User: The target is the phage gp6-like head-tail connector protein from Alcaligenaceae.

Target sequence: MAAVLLEFLAAEEPLSVDQVKLHCKIDHDDEDLMLSSIVIPAARQLAEARTGAALRMARYREQLPSLTNYPLSLGQVVEICELNVGGKLVPAAAYTLADLGTEARIDAPGYGGLSGVVTYRAGVEDFGRIPSVVSWMLLACGWMYKHRALLAKGEAVQEMPRSFTDSLLLPVTQPRRF

Starting minibinder: SYAAKIAELKAKIAAKKAELQAEVSKQEPDWQEILKLLSALFKLVKELVKYMKLEAEAQGGGHHHH

The predicted pose of the binder on its target:
Amino acid sequence: MAAVLLEFLAAEEPLSVDQVKLHCKIDHDDEDLMLSSIVIPAARQLAEARTGAALRMARYREQLPSLTNYPLSLGQVVEICELNVGGKLVPAAAYTLADLGTEARIDAPGYGGLSGVVTYRAGVEDFGRIPSVVSWMLLACGWMYKHRALLAKGEAVQEMPRSFTDSLLLPVTQPRRF
Amino acid sequence: SYAAKIAELKAKIAAKKAELQAEVSKQEPDWQEILKLLSALFKLVKELVKYMKLEAEAQGGGHHHH
């Protein structure tokens, strides 16, 4: 829950404006800024929130109450950049990242039971490996684009169909933790 | 020029984007609130693009500094 985004490392969103325009059958450029600055980032943020995965490659920081095989808040962690315990940097050889598919853990045996601040890089470098997640984000963009004039229609908003669309996110969806 | 209006619109857009980001990051986001924020952002971005075009036309488009 407590991972804080420090900075995006990927210069671009996972979706391009051209991909969204093709999906939505948009044949003009008048809304390109709205798509690139609003719709596409919102779709990516929604996918990240539903899955617990970082999709756009970024650097994150979070405080952990334990360093004994402890889960990180985000999935798709590619490396731990640093670990700080008691205000001191821990040598890289003293901790390891365990990638369990949709979730990631840190283990620092010499620091067991201690809390620490971890900085890590998370995201997906090749979206070709998760084409269903790309499809989900395109569906979200399409839904948001179709309903962008909510006031003009005067209708109550319905969610995207969850039973079908949520299955598209399974490749990166973290198991729920209680 | 239209610079002051453009700066005002950019500030409003940034504030609304922060509200949208906070909502979409919730454990259970409210889809009606998301679309309300999107609707407001679409209006602001459309207005921003309008004034950016007017500013470019007022500056002549081809003006260069050497």
């Amino acid at each position: 829950m407590a991972a804080v985004l420090l900075e995006f490392l990927a210069a671009e969103e996972p979706l391009s404006v051209d991909q969204v325009k093709l999906h939505c059958k948009i044949d003009h450029d008048d809304e390109d800024l709205m798509l690139s600055s609003i719709v596409i980032p919102a779709a990516r943020q929604l996918a990240e929130a539903r899955t617990g995965a970082a999709l756009r490659m970024a650097r994150y920081r979070e405080q952990l109450p334990s360093l004994t095989n402890y889960p990180l808040s985000l999935g798709q962690v590619v490396e731990i950049c640093e670990l700080n315990v008691g205000g001191k940097l821990v040598p890289a050889a003293a901790y390891t990242l365990a990638d369990l598919g949709t979730e990631a853990r840190i283990d620092a045996p010499g620091y067991g039971g201690l809390s620490g601040v971890v900085t890590y890089r998370a995201g997906v470098e090749d979206f070709g490996r998760i084409p269903s997640v790309v499809s989900w984000m395109l569906l979200a963009c399409g839904w948001m684009y179709k309903h962008r004039a909510l006031l003009a229609k005067g209708e109550a908003v319905q969610e995207m169909p969850r039973s079908f669309t949520d299955s598209l996110l399974l490749p990166v969806t973290q198991p729920r933790r209680f | 020029s239209y610079a002051a209006k453009i700066a005002e619109l950019k500030a409003k857009i940034a504030a609304k984007k922060a509200e949208l980001q906070a909502e979409v990051s919730k454990q259970e986001p409210d889809w009606q609130e998301i679309l309300k924020l999107l609707s407001a952002l679409f209006k602001l971005v459309k207005e921003l693009v309008k004034y950016m075009k007017l500013e470019a036309e007022a500056q002549g488009g081809g003006h260069h500094h050497h």

All structures and changes in binding here are predictions, not measurements.

What does p.Leu38Lys do to the binder?

Model: Leu38, on the binder's second helix, rests against target Met144. The substitution brings a large predicted loss. No reliable binding pose emerges, probably because a charged side chain suits this hydrophobic spot poorly.

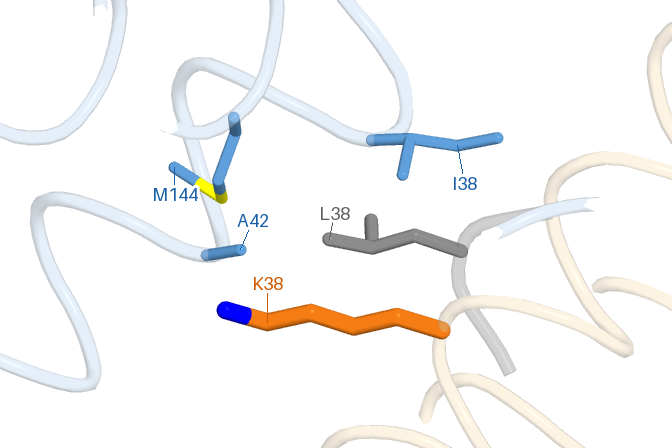
The p.Leu38Lys site, with the old side chain gray, the new one orange, and target Ile38, Ala42 and Met144 blue. Each close-up shows one of several predicted models, with close polar atoms joined by dashes; the description keeps to bonds found in a majority of the models.

User: What about p.Val24Tyr?

Model: Val24, on the first helix, touches target Gln45 and Leu46. The modelled interaction gets much weaker. The binder cannot be placed with confidence, and the tyrosine ring may be too bulky for this site.

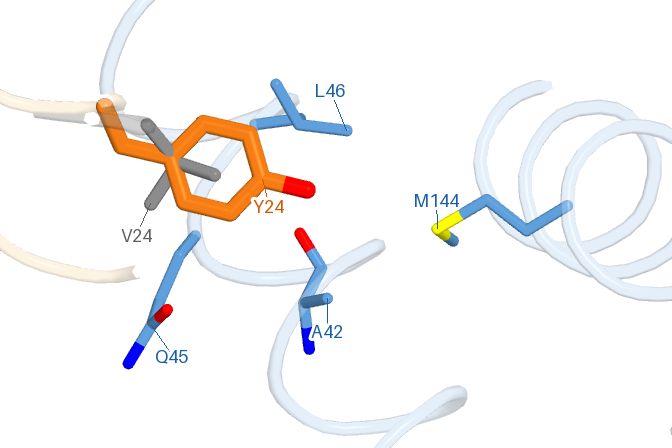
The p.Val24Tyr mutant laid onto the earlier pose, beside target Ala42, Gln45, Leu46 and Met144.

User: And p.Leu20Val + p.Leu41Val?

Model: Binder Leu20 grazes target Ile38 and Ala42, while binder Leu41 sits against that same isoleucine. The predicted effect is strongly negative, leaving no dependable pose. Shorter side chains might loosen the interface or the binder's own core, but neither substitution can be singled out.

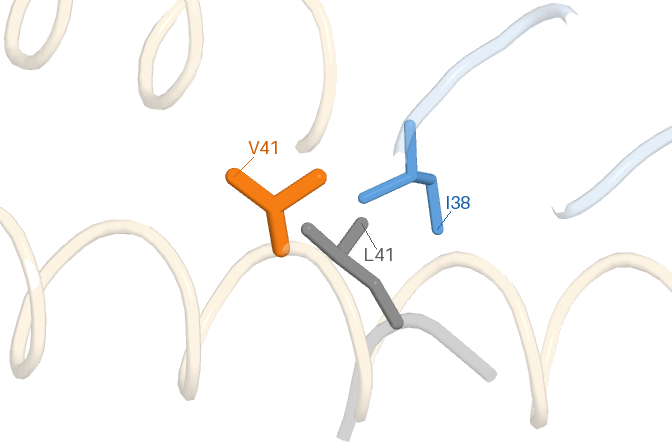
The p.Leu41Val site next to target Ile38.

User: How does p.Phe42Leu fare?

Model: Phe42, on the second helix, meets target Met34, Val39 and Arg148. This mutant is predicted to weaken binding greatly. Its placement is uncertain; leucine, though hydrophobic, presumably cannot replace the broad, flat ring.

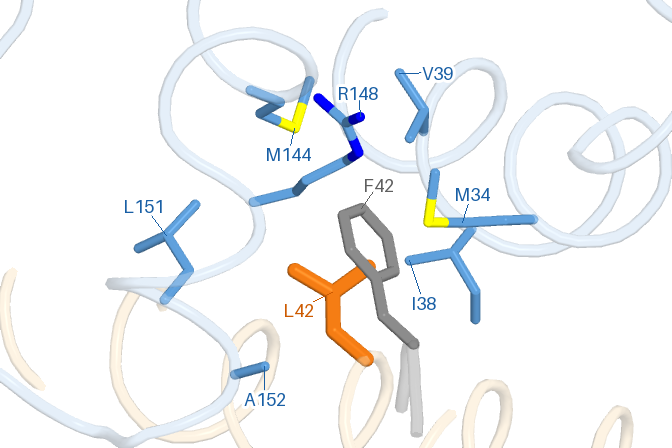
The p.Phe42Leu site among target residues including Met34, Val39 and Arg148.

User: What happens with p.Lys43Asp?

Model: Lys43, on the second helix, has no consistent contact with the target. The modelled interaction gets stronger, and this mutant becomes the current lead. Asp43 has no regular partner either, although binder Leu35 now reaches target Arg148. Less positive charge near that arginine may help, but direct contacts do not explain the result.

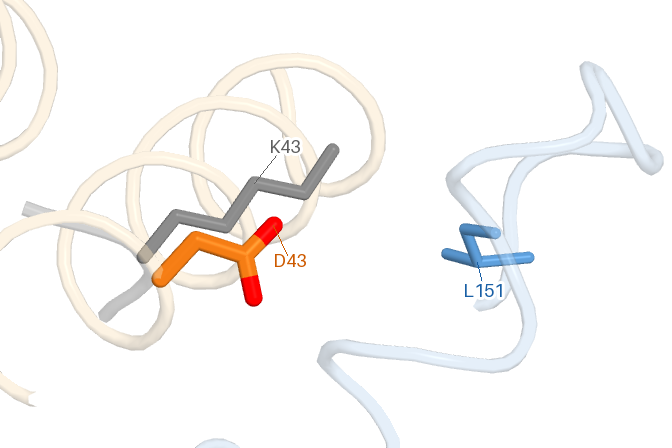
The p.Lys43Asp site with target Leu151.

User: What about p.Lys17Glu + p.Leu38Val + p.Val45Ala?

Model: Lys17, on the first helix, hydrogen-bonds to the backbone of target Ser37 and touches target Ile38. Binder Leu38 meets target Met144 and Arg148, and binder Val45 meets target Leu33 and Met34. The predicted loss is large, with no trustworthy pose. Removing a hydrogen-bond donor and trimming two hydrophobic side chains could each contribute.

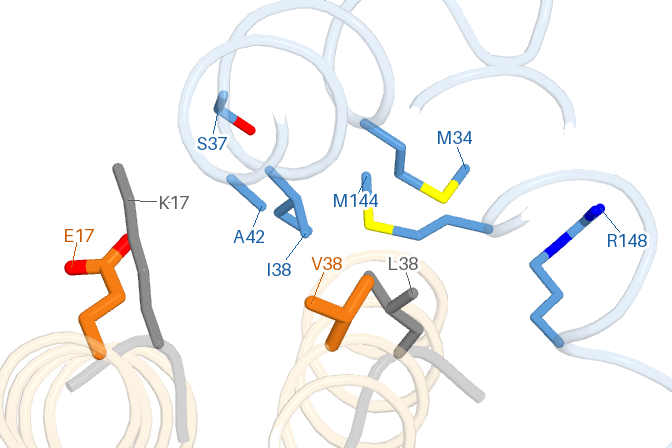
The p.Leu38Val and p.Lys17Glu sites with target residues including Ser37, Ile38, Met144 and Arg148.

User: And p.Gln32Asn + p.Leu35Arg?

Model: On the second helix, Gln32 brushes target Leu151 and Val157, and Leu35 lies against target Met144, His147 and Arg148. Predicted binding is about the same, so the current lead stays. Asn32 touches target Val157, Arg35 meets target His147, Leu150 and Val157, and binder Ile34 picks up target Trp143. Arginine's long hydrocarbon stem may stand in for leucine.

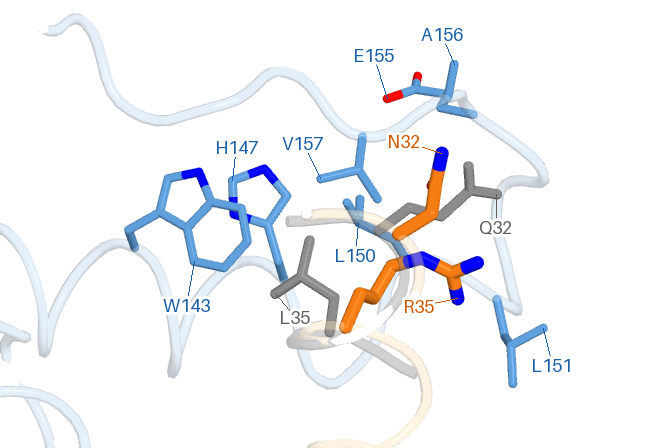
The p.Gln32Asn + p.Leu35Arg sites with target residues including His147, Leu150 and Val157.

User: What does p.Val24Ile + p.Ser39Asp + p.Lys46Arg do?

Model: Val24 contacts target Gln45 and Leu46. On the second helix, Ser39 touches target Arg148, and Lys46 has no lasting target partner. The predicted effect is positive, and all three substitutions join the current lead.

Ile24 additionally reaches target Ala42, Asp39 forms a salt bridge with target Arg148, and Arg46 leans on target Met34, though near the like charge of Arg148. Binder Val45 also regains target Ile38. Fuller packing and charge pairing are both plausible causes.

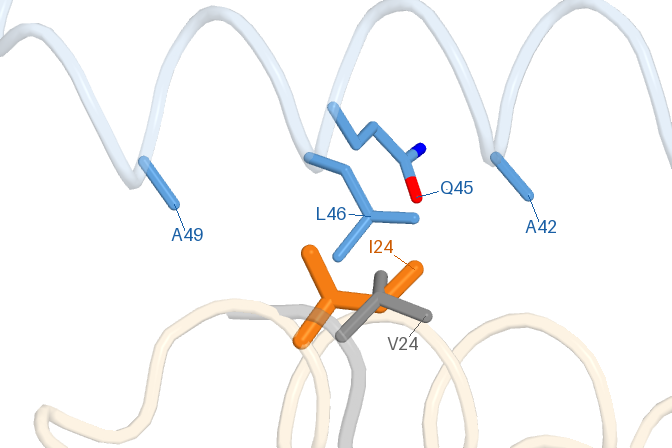
The p.Val24Ile site with target Ala42, Gln45, Leu46 and Ala49.

User: How about p.Glu28Ala + p.Asp39Asn + p.Leu41Ile?

Model: Glu28, in the binder's loop, makes no persistent target contact, Asp39 pairs with target Arg148, and Leu41 touches target Ile38. The modelled interaction becomes far weaker, and no convincing pose remains. Neutral asparagine cannot keep the salt bridge, and isoleucine branches differently from leucine; either could matter.

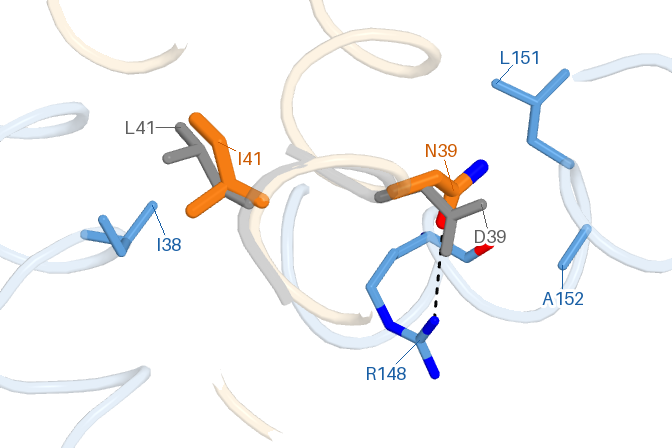
The p.Asp39Asn and p.Leu41Ile sites with target Ile38, Arg148, Leu151 and Ala152.

User: And p.Ile34Phe + p.Val45Thr?

Model: On the second helix, Ile34 only skims target Leu46, while Val45 contacts target Leu33, Met34 and Ile38. There is a predicted gain, and the current lead takes on both substitutions. Phe34 spans target Leu46, Trp143 and Met144, and Thr45 keeps valine's partners, though binder Lys17 slips off target Ile38. The ring filling a hydrophobic patch is the likelier explanation, but neither substitution is tested alone.

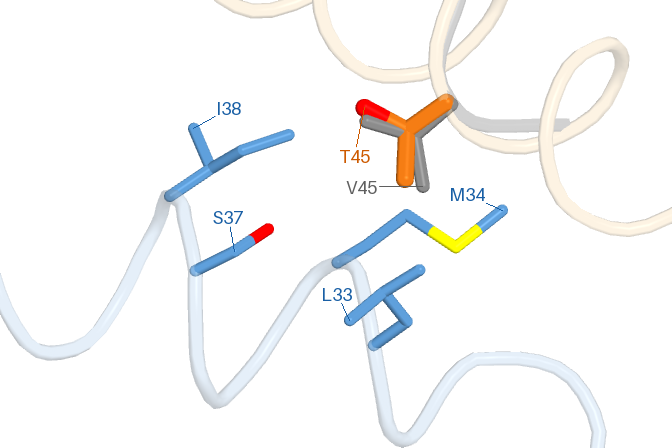
The p.Val45Thr site with target Leu33, Met34, Ser37 and Ile38.

User: What happens with p.Ile24Val + p.Phe34Ile + p.Phe42Trp?

Model: Ile24 touches target Ala42, Gln45 and Leu46; Phe34 covers target Leu46, Trp143 and Met144; and Phe42 meets target Met34, Val39 and Arg148. The combination is predicted to weaken binding sharply.

Val24 loses target Ala42, and Ile34 hardly reaches target Leu46. Trp42 hydrogen-bonds to target Glu31 but gives up target Val39, and neighbouring contacts rearrange. The new bond apparently cannot offset the lost hydrophobic packing.

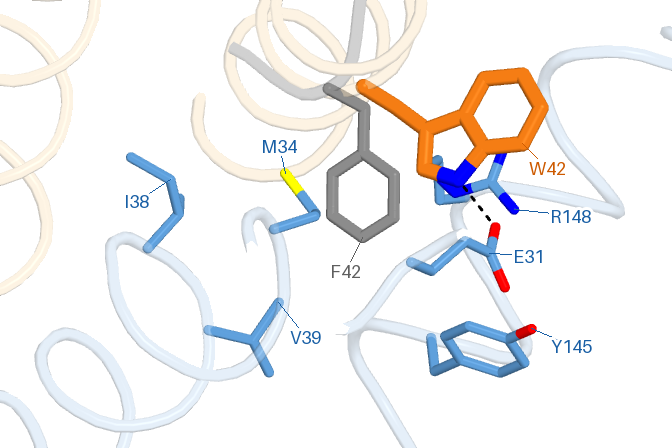
The p.Phe42Trp site with target residues including Glu31, Met34, Val39 and Arg148.

User: What about p.Ile24Val alone?

Model: Ile24 again starts against target Ala42, Gln45 and Leu46. The predicted effect is negative. Val24 no longer reaches that alanine, and binder Phe34 loses target Leu46. Together with the tyrosine mutant, this suggests a space that isoleucine fills, valine underfills and a ring overcrowds.

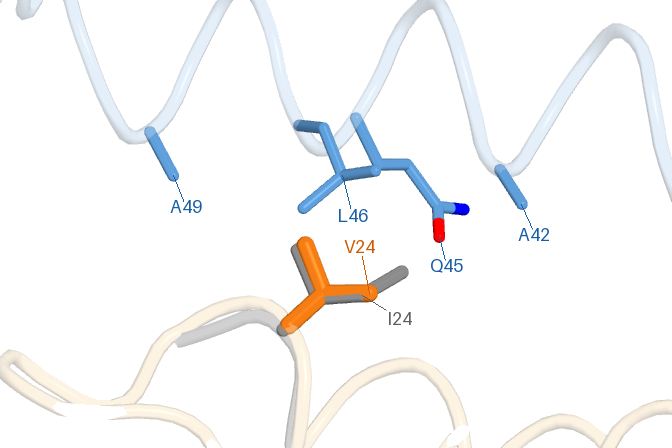
The p.Ile24Val site with target Ala42, Gln45, Leu46 and Ala49.

User: And p.Glu28Lys?

Model: In the current lead, Glu28 forms a salt bridge with target Arg162. The modelled interaction is essentially unchanged, and the substitution is not kept. Lys28 finds no stable partner, so this loop's bridge probably contributes little.

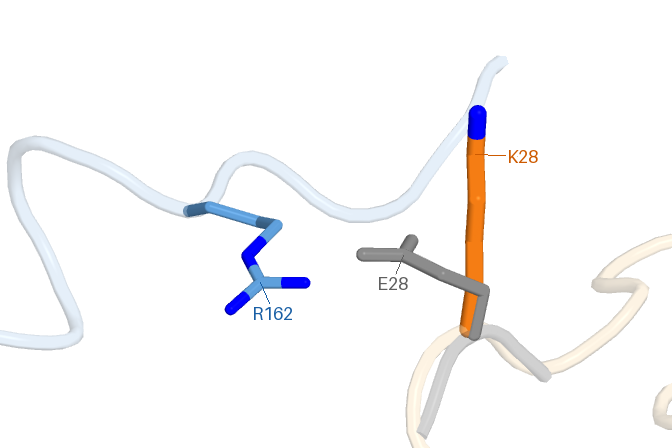
The p.Glu28Lys site with target Arg162.

User: How does p.Phe34Ile + p.Phe42Trp fare?

Model: Phe34 lies on target Leu46, Trp143 and Met144, and Phe42 on target Met34, Val39 and Arg148. A large predicted loss follows. Ile34 holds no regular target contact, while Trp42 trades target Val39 for Glu31 and Tyr145. Even with binder Ile24 retained, altering both rings seems to spoil the fit.

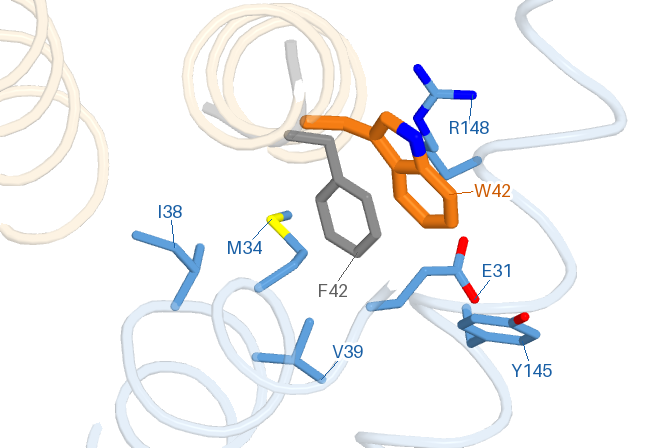
The p.Phe42Trp site with target residues including Glu31, Val39 and Tyr145.

User: What about p.Ile24Val + p.Phe42Trp?

Model: Ile24 sits against target Ala42, Gln45 and Leu46, and Phe42 against target Met34, Val39 and Arg148. The modelled interaction gets much weaker. Val24 loses target Ala42, and Trp42 hydrogen-bonds to target Glu31 but again leaves target Val39. Among other shifts, target Arg148 gains a salt bridge to binder Asp43 and loses binder Leu38. The predicted loss exceeds that of p.Ile24Val alone, suggesting that tryptophan is too large here.

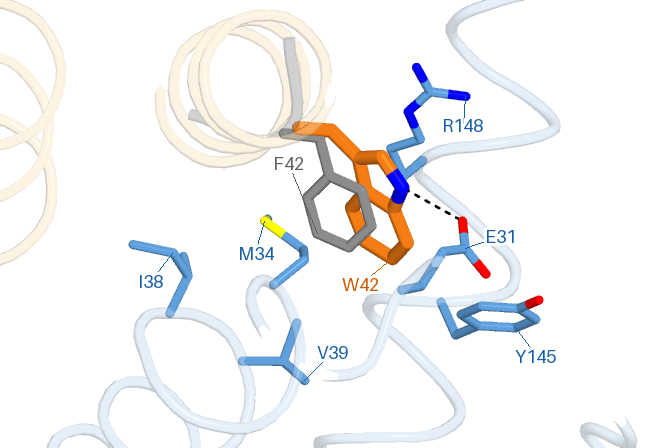
The p.Phe42Trp site with target residues including Glu31, Met34, Tyr145 and Arg148.

User: Which design comes out best overall?

Model: It is the mutant carrying p.Val24Ile + p.Ile34Phe + p.Ser39Asp + p.Lys43Asp + p.Val45Thr + p.Lys46Arg. It has a confidently modelled interface and a large predicted gain over the start.

Final sequence: SYAAKIAELKAKIAAKKAELQAEISKQEPDWQEFLKLLDALFDLTRELVKYMKLEAEAQGGGHHHH

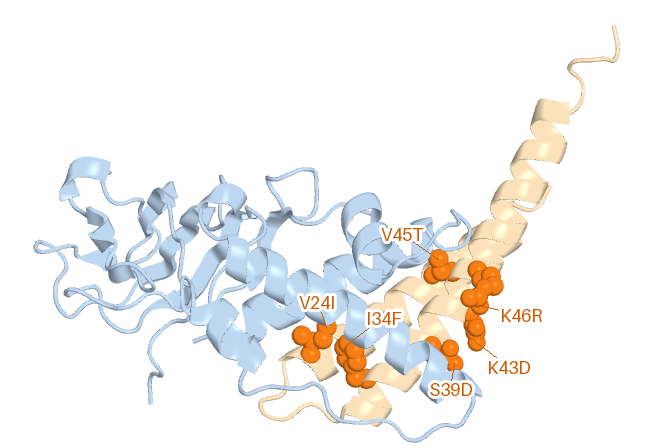
The final complex, with the target pale blue, the binder pale orange and side chains that differ from the start as orange spheres.

User: What does this target want from a binder?

Model: The predictions favor closely sized hydrophobic side chains: Ile24 against target Ala42 and Leu46, Leu38 against target Met144, and Phe42 against target Met34 and Val39. Binder Phe34 and the unvaried Trp31 cover target Leu46 and Trp143, while binder Leu41 and Thr45 cover target Ile38.

Around this core, they favor aspartate at binder positions 43 and 39, the latter paired with target Arg148, and Lys17 bonded to the backbone of target Ser37. Support for positions 17, 34, 39, 41 and 45 comes only from combined substitutions. Positions 28, 32 and 35 appear more tolerant.

The predictions argue against lysine at binder position 38, tyrosine or valine at 24, and leucine or probably tryptophan at 42, even when the larger ring offers an extra hydrogen bond.